# A minibinder for the acetolactate synthase small subunit

Target, the acetolactate synthase small subunit from Eubacteriales (possibly one domain of it): MKKFTIDLFVNNRFGVLNRITGLYCKRAYNIESIQAGPTEIPGCTKIEIVSTGDDYMRTQVISQLEKLYDVRKVELLSEMDGE

Starting binder, 84 residues: SSPLLSIKVKFRRNPNAKASEEDKNLGDELIQLIGNLIEAHKDKPGKPIEVIKNTGASKEELEKEKEKIEKAFKGVADVEAEVT

The two are predicted to dock like this:
């Protein structure tokens, strides 16, 4: 199990946070923290999510997030041993 | 029959940012988000989950949304919201 941080860059539009967290809910992926805020790019919101999971979960969640409506980019920032 | 999930919500005001159209529904959006967090963690008690929303909304608007969120989960989850 590793603690990892991803950044999502999404269209700033109603419901995008709910679609993202709905994915986590549906898959029972944990969220340790989630942060959302504007970027320098108009209409673009950055969402940062810290989770704990194995390599499979990390690869799957990134792939699934990239397919969501309104998601422009998903970046893996870091990995740390979590527990 | 698990202990209530603890969720700490922080509204971080950015005075240089203009309020966006999405800020008008912050409370309703966060209520749905918190519901998703509860479902995802229903059998996994642990550290409080931290939710941070950086926003250009006014303090008065955020205090109103804070009350809405805390009322929505009374008895369901331990939700504490603050405006900073």
């Amino acid at each position: 199990m590793k603690k990892f941080t991803i950044d999502l860059f999404v269209n700033n539009r109603f419901g995008v946070l709910n679609r993202i967290t709905g994915l986590y809910c549906k898959r029972a992926y944990n969220i340790e923290s989630i942060q959302a805020g504007p970027t320098e790019i108009p209409g673009c919101t950055k969402i940062e999510i810290v989770s704990t999971g194995d390599d499979y979960m990390r690869t799957q969640v990134i792939s699934q997030l990239e397919k969501l409506y309104d998601v422009r980019k998903v970046e893996l920032l870091s990995e740390m041993d979590g527990e | 029959s698990s202990p209530l999930l603890s969720i700490k919500v922080k509204f971080r005001r950015n005075p240089n940012a203009k309020a966006s159209e999405e800020d008008k529904n912050l409370g309703d959006e966060l209520i749905q988000l918190i519901g998703n967090l509860i479902e995802a963690h229903k059998d996994k008690p642990g550290k409080p989950i931290e939710v941070i929303k950086n926003t250009g909304a006014s303090k008065e608007e955020l205090e109103k949304e804070k009350e809405k969120i805390e009322k929505a989960f009374k008895g369901v989850a331990d939700v504490e919201a603050e405006v900073t």

The site comprised a target helix (L17 to C25), its flanking loops, and a strand running from E32 to P38. The binder laid helix 1 across the target helix and loops and paired strand 2 with the target strand. All structures and effects on binding here are computed estimates, not measurements. Each trial was compared with the baseline, the best design up to that point.

## The strand end and the helix face

Trial 1 was R12F+N54D. Binder R12 had only grazed target Q35, and binder N54 had shared a backbone hydrogen bond with target A36. The mutant's predicted binding was diminished. D54 kept that bond and added packing on target G37, while F12 found no steady partner. These contacts did not explain the decline.

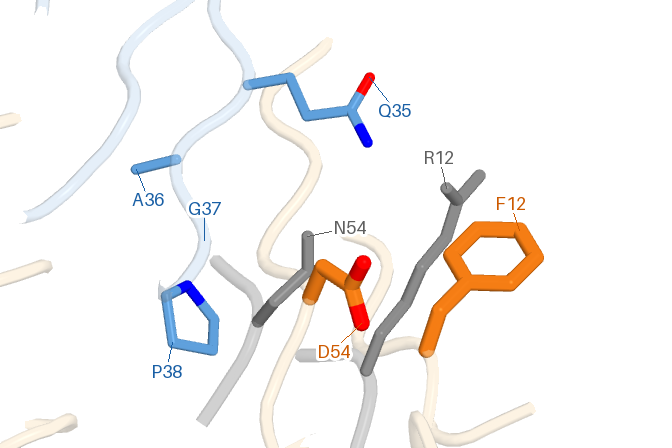
R12F and N54D near target Q35, A36, G37 and P38, with old side chains gray, new ones orange and target residues blue. Dashes in these pictures mark polar contacts in a single prediction; the description keeps to bonds found in a majority of the models.

Trial 2 was N25Y+E29Y+N36L. Binder N25 had rested on target F14 and binder E29 on target L17, while binder N36 had hydrogen-bonded to target T21 and the N18 backbone. For this variant, predicted affinity declined steeply, and no reliable complex emerged. Leucine cannot make asparagine's side-chain hydrogen bonds, and the tyrosines may also have crowded the helix face.

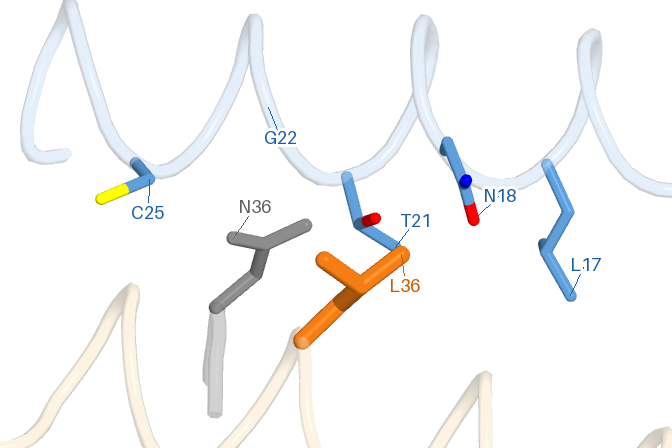
N36L near target N18, T21 and C25.

## The ends of helix 1 and nearby positions

Trial 3 was S20T+E22M+A40G. Binder S20 had brushed target N12, binder E22 had packed against it, and binder A40 had lain on target C25. The change seemed to help predicted binding and became the baseline. T20 hydrogen-bonded to target N12, M22 extended its reach to target V16, L17 and T45, and G40 nearly left target C25. Flexible, nonpolar methionine plausibly suited that largely hydrophobic patch, though no edit was tested alone.

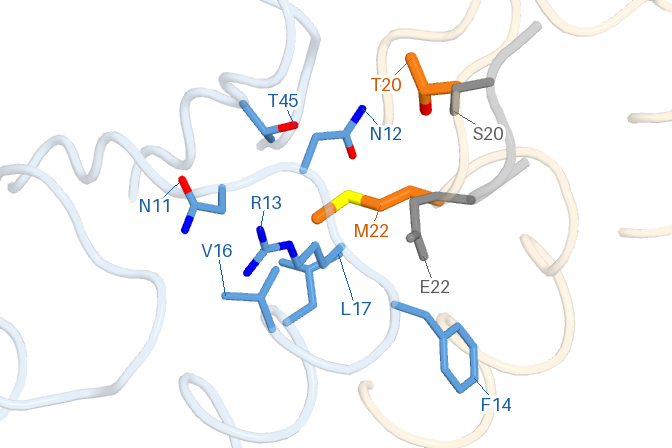
S20T and E22M near target N12, V16, L17 and T45.

Trial 4 was G40S+H41F+K47H. Binder G40 had skimmed target C25, binder H41 had packed on target N30 and I31 and hydrogen-bonded to the I31 backbone, and binder K47 had formed a salt bridge with target E32. The binder bearing these edits fell far short of the baseline in predicted binding. S40 met target C25, F41 only packed on target I31, and H47 took over a bond to that residue's backbone. Losing the salt bridge and the polar ring at 41 may have outweighed the gains.

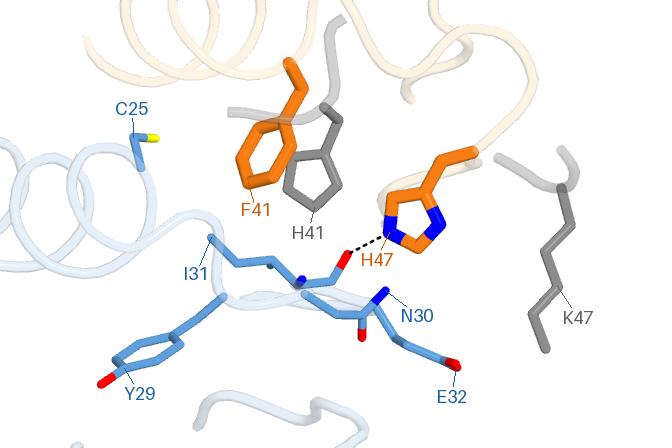
H41F and K47H near target N30, I31 and E32.

Trial 5 was M22E+N36K+K44E. Binder M22 had covered the patch around target L17, binder N36 had bonded to target N18 and T21, and binder K44 had grazed target N30. With these edits, modelled binding appeared greatly diminished, with no dependable placement. The starting design had tolerated E22, so suspicion fell more on the long, charged K36 or the charge reversal at 44.

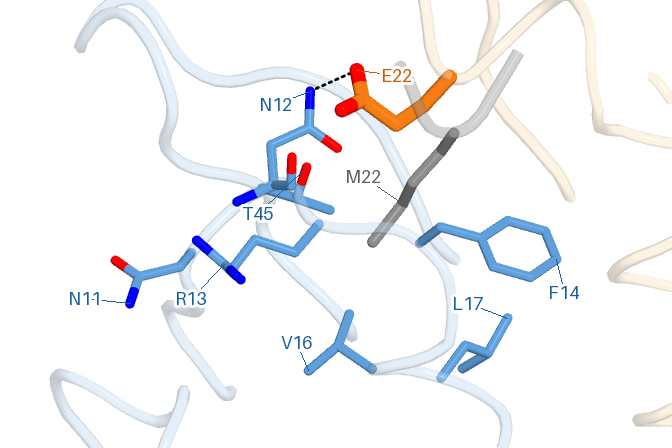
M22E near target N12, V16, L17 and T45.

Trial 6 was M22R+K47D+I52L. Besides the M22 patch and the K47 salt bridge, this involved binder I52, which had paired with the backbone of target I34 and A36 and packed on target Q35. Predicted affinity turned out far lower, and the binder's position was again uncertain. Aspartate could have repelled target E32, and arginine brought charge to a nonpolar patch.

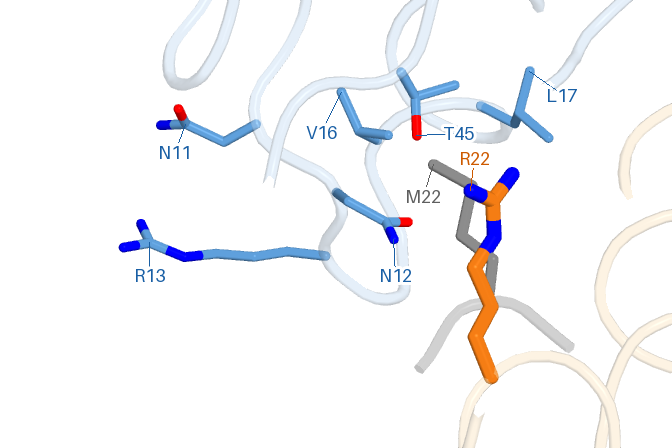
M22R, laid onto the baseline's pose, near target N12, V16, L17 and T45.

Trial 7 was K44R+K53M. Binder K44 had been in marginal contact with target N30, and binder K53 had packed on target A36. The mutant's predicted binding was greatly enhanced, and both edits were kept. R44 and M53 touched the same partners as before, and binder N54 gained a hydrogen bond to the target A36 backbone. Uncharged methionine may have sat better against alanine, but the contacts explained little of so large a gain.

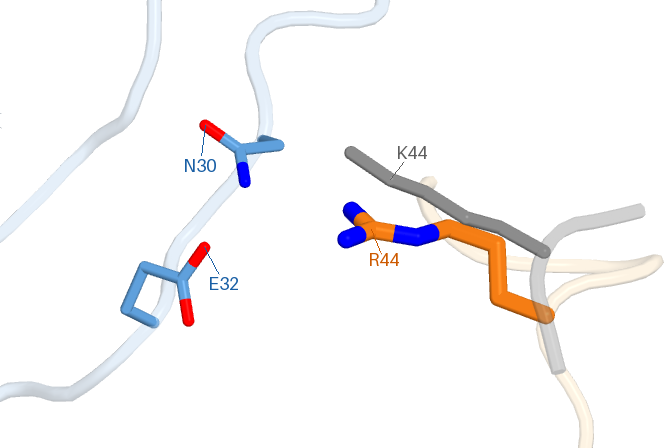
K44R near target N30 and E32.

Trial 8 was E21F+D28N. Binder E21 had just reached target N12, and binder D28 had packed on target F14. For this variant, computed affinity declined sharply. Neither new residue held a steady contact. Binder N25 also lost target F14, and binder N36 lost its bonds to target T21 and the N18 backbone, suggesting that the helix had shifted.

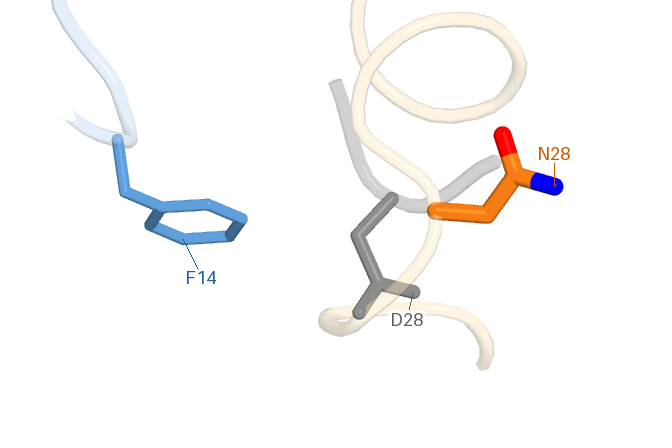
D28N beside target F14.

## Strand 2 and the middle of helix 1

Trial 9 was A17K+N54Y. Binder A17 had no regular partner, and binder N54 had bonded to the target A36 backbone. The change seemed to do nothing to predicted binding and was not kept. K17 brushed target P38, while Y54 retained the backbone pairing and both packed on and hydrogen-bonded to target Q35. This perhaps only offset the loss of asparagine's extra bond to target A36.

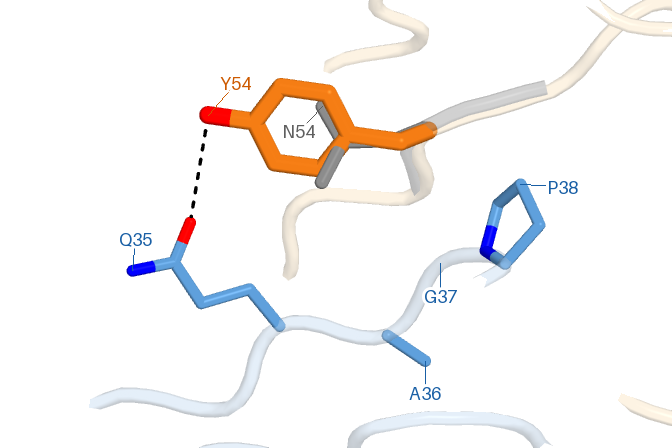
N54Y near target Q35, A36, G37 and P38.

Trial 10 was E29W+Q32W+I52Y. Binder E29 had packed on target F14 and bonded to the G15 backbone, binder Q32 had rested on target N18, and binder I52 on target Q35. The resulting binder was predicted to underperform the baseline badly. The aromatics kept that packing and W29 reached target L17, but the backbone bonds from binder 29 to target G15 and from binder N36 to target N18 vanished. The tryptophans were probably too bulky for close helix contact.

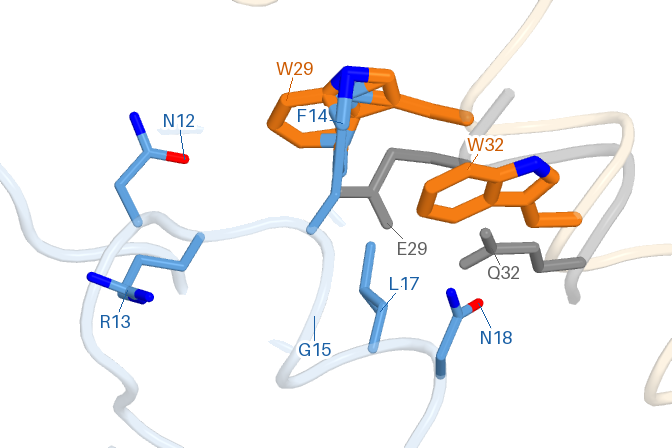
E29W and Q32W near target F14, G15, L17 and N18.

Trial 11 was I52T+N54Y. Binder I52 and N54 had both paired with the target strand, with I52 lying against target Q35. In the presence of these edits, predicted binding appeared unaffected, so the baseline stood. The pairing survived, and Y54 again bonded to target Q35. Threonine, branched like isoleucine and comfortable in strands, seemed an even substitute.

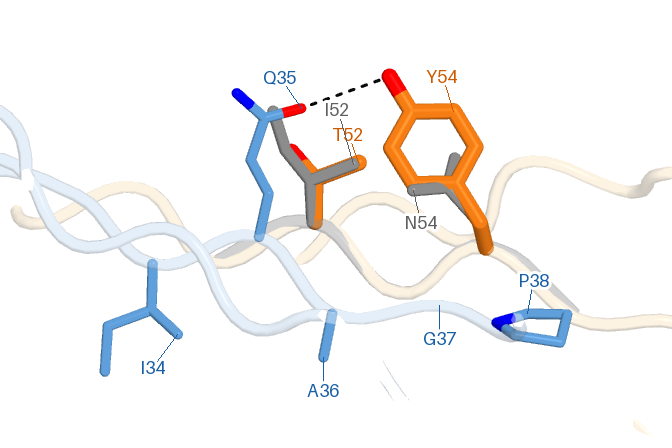
I52T and N54Y near target I34, Q35 and A36.

Trial 12 was E29A+Q32S+L33F+E50F. Binder E29 and Q32 had met target F14, G15 and N18, binder L33 had nestled among target L17, T21 and I34, and binder E50 had paired with the target strand beside S33. Expected affinity turned out much lower. S32 bonded to target N18 and F50 stayed paired, but A29 lost target G15 and F33 lost target L17. A rigid ring may have fitted position 33 less well than leucine.

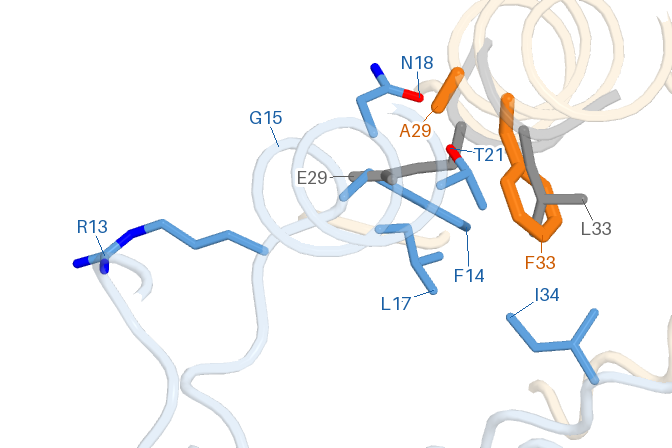
E29A and L33F near target F14, G15, L17, T21 and I34.

Trial 13 was S6P+N14L+I52T+N54Y. Binder S6 and N14 had lacked steady target contacts, while binder I52 and N54 had lined the target strand. The mutant's predicted binding was enhanced, making it the baseline. L14 packed on target P38, P6 made no steady contact, and T52 and Y54 behaved much as in trial 11. Since that pair had been neutral, the gain probably involved P6 or L14, with leucine against the nonpolar proline ring the more visible explanation.

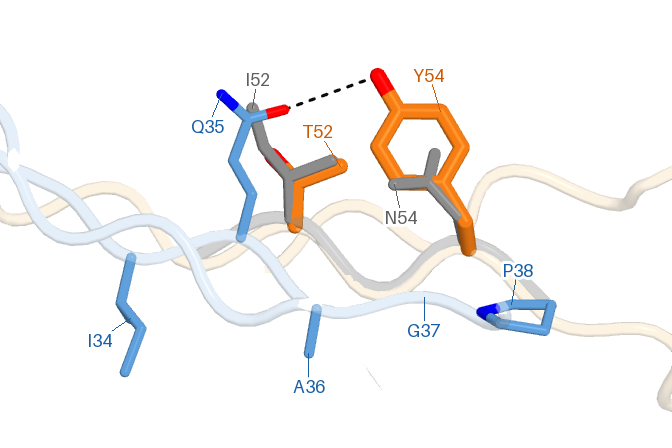
I52T and N54Y near target I34, Q35, A36 and P38.

Trial 14 was Q32M+L33Y+Y54H. Binder Q32 had packed on target N18, binder L33 on target L17 and T21, and binder Y54 on target Q35. For this variant, predicted affinity declined heavily. M32 added target F14, Y33 kept its partners, and H54 bonded to target Q35 without packing on it. Binder N36 lost target C25 and binder H41 lost target N30, so the larger ring at 33 may have displaced the helix.

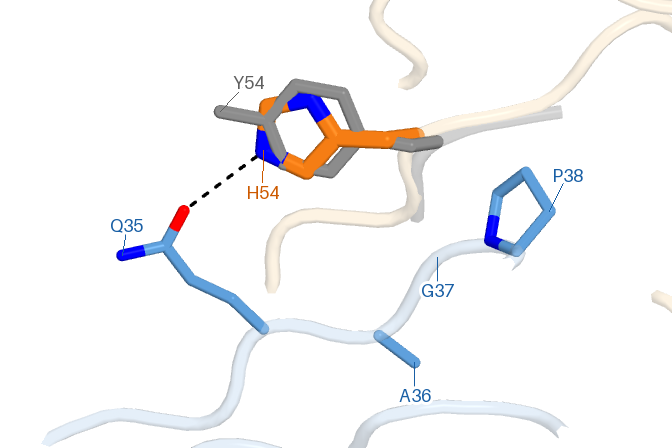
Y54H near target Q35 and A36.

## The strand edges and neighbouring loops

Trial 15 was L14W+T20L+V51I+Y54V. Binder L14 had packed on target P38 and binder V51 on target I34, while binder T20 and Y54 had hydrogen-bonded to target N12 and Q35, respectively. The change seemed to hurt predicted binding. W14, L20 and V54 all gathered on target P38, and I51 hardly reached target I34. The added nonpolar contact apparently did not repay the lost hydrogen bonds.

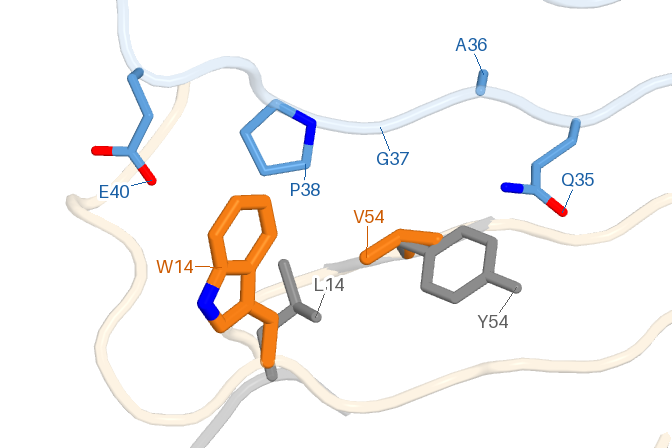
L14W and Y54V near target Q35, A36 and P38.

Trial 16 was I49Y+E50L+T52H. Binder I49 had grazed target I31 and E32, while binder E50 and T52 had paired with the target backbone at E32, I34 and A36. The binder bearing these edits trailed the baseline by far in predicted binding. Y49 packed on target I31 and H52 stayed paired, but L50 lost its bond to target E32 and binder H41 its bond to target I31. This end of the pairing may have been pried open.

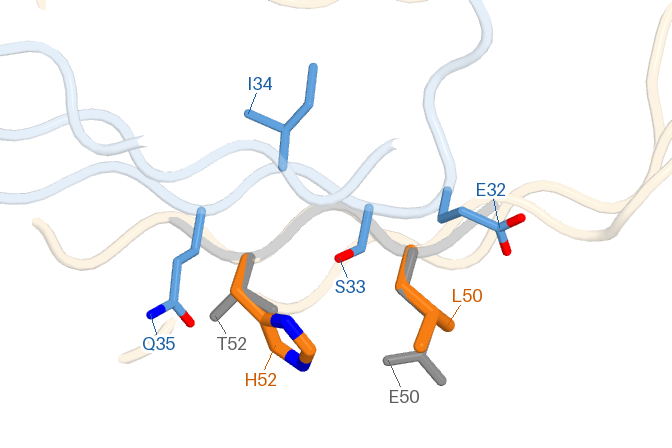
E50L and T52H along target E32, S33, I34 and Q35.

Trial 17 was G46D+I49V. Binder G46 had no steady contact, and binder I49 had lightly touched target I31 and E32. With these edits, modelled binding appeared unaffected, and they were not kept. D46 made no lasting contact and V49 packed on target I31, presumably too small a change to matter.

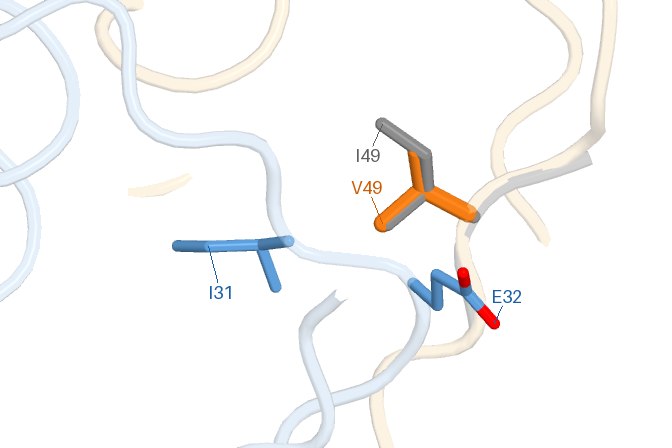
I49V beside target I31 and E32.

## What the target wants

The best design came from trial 13 and carried S6P+N14L+S20T+E22M+A40G+K44R+I52T+K53M+N54Y. Its predicted binding was far better than that of the start, with a confidently modelled interface.

Final binder: SSPLLPIKVKFRRLPNAKATEMDKNLGDELIQLIGNLIEGHKDRPGKPIEVTMYTGASKEELEKEKEKIEKAFKGVADVEAEVT

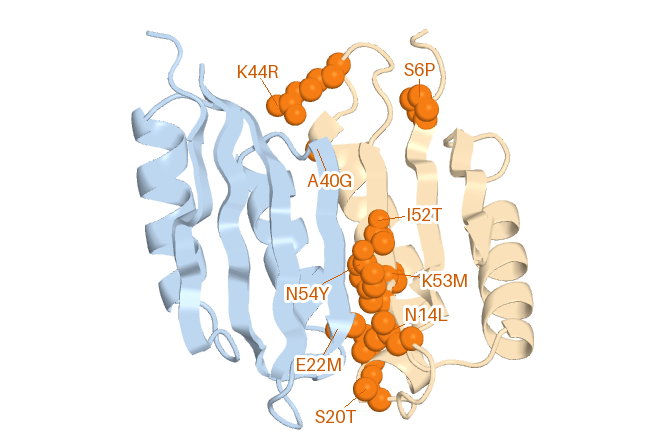
The final complex, with the target pale blue, the binder pale orange and side chains that differ from the start as orange spheres.

The predictions favored a binder strand paired with target E32, I34 and A36 through positions 50, 52 and 54. Isoleucine or threonine served at binder 52, and asparagine or tyrosine at 54. Flexible nonpolar side chains appeared in the improved designs: binder M53 on target A36, M22 on target L17 and L14 on target P38.

Along helix 1 and its loops, the predictions favored leucine at binder 33 and polar side chains able to hydrogen-bond: T20 to target N12, E29 to target G15, N36 to target N18 and T21, and H41 to target I31. They also favored keeping binder D28 on target F14, with R44 and K47 positive near target N30 and E32.

Designs fared much worse in prediction when they put aromatics at binder 29, 32 or 33, replaced N36, H41 or E50, or made 44 or 47 acidic. These edits always came in groups, so each individual preference remained an inference.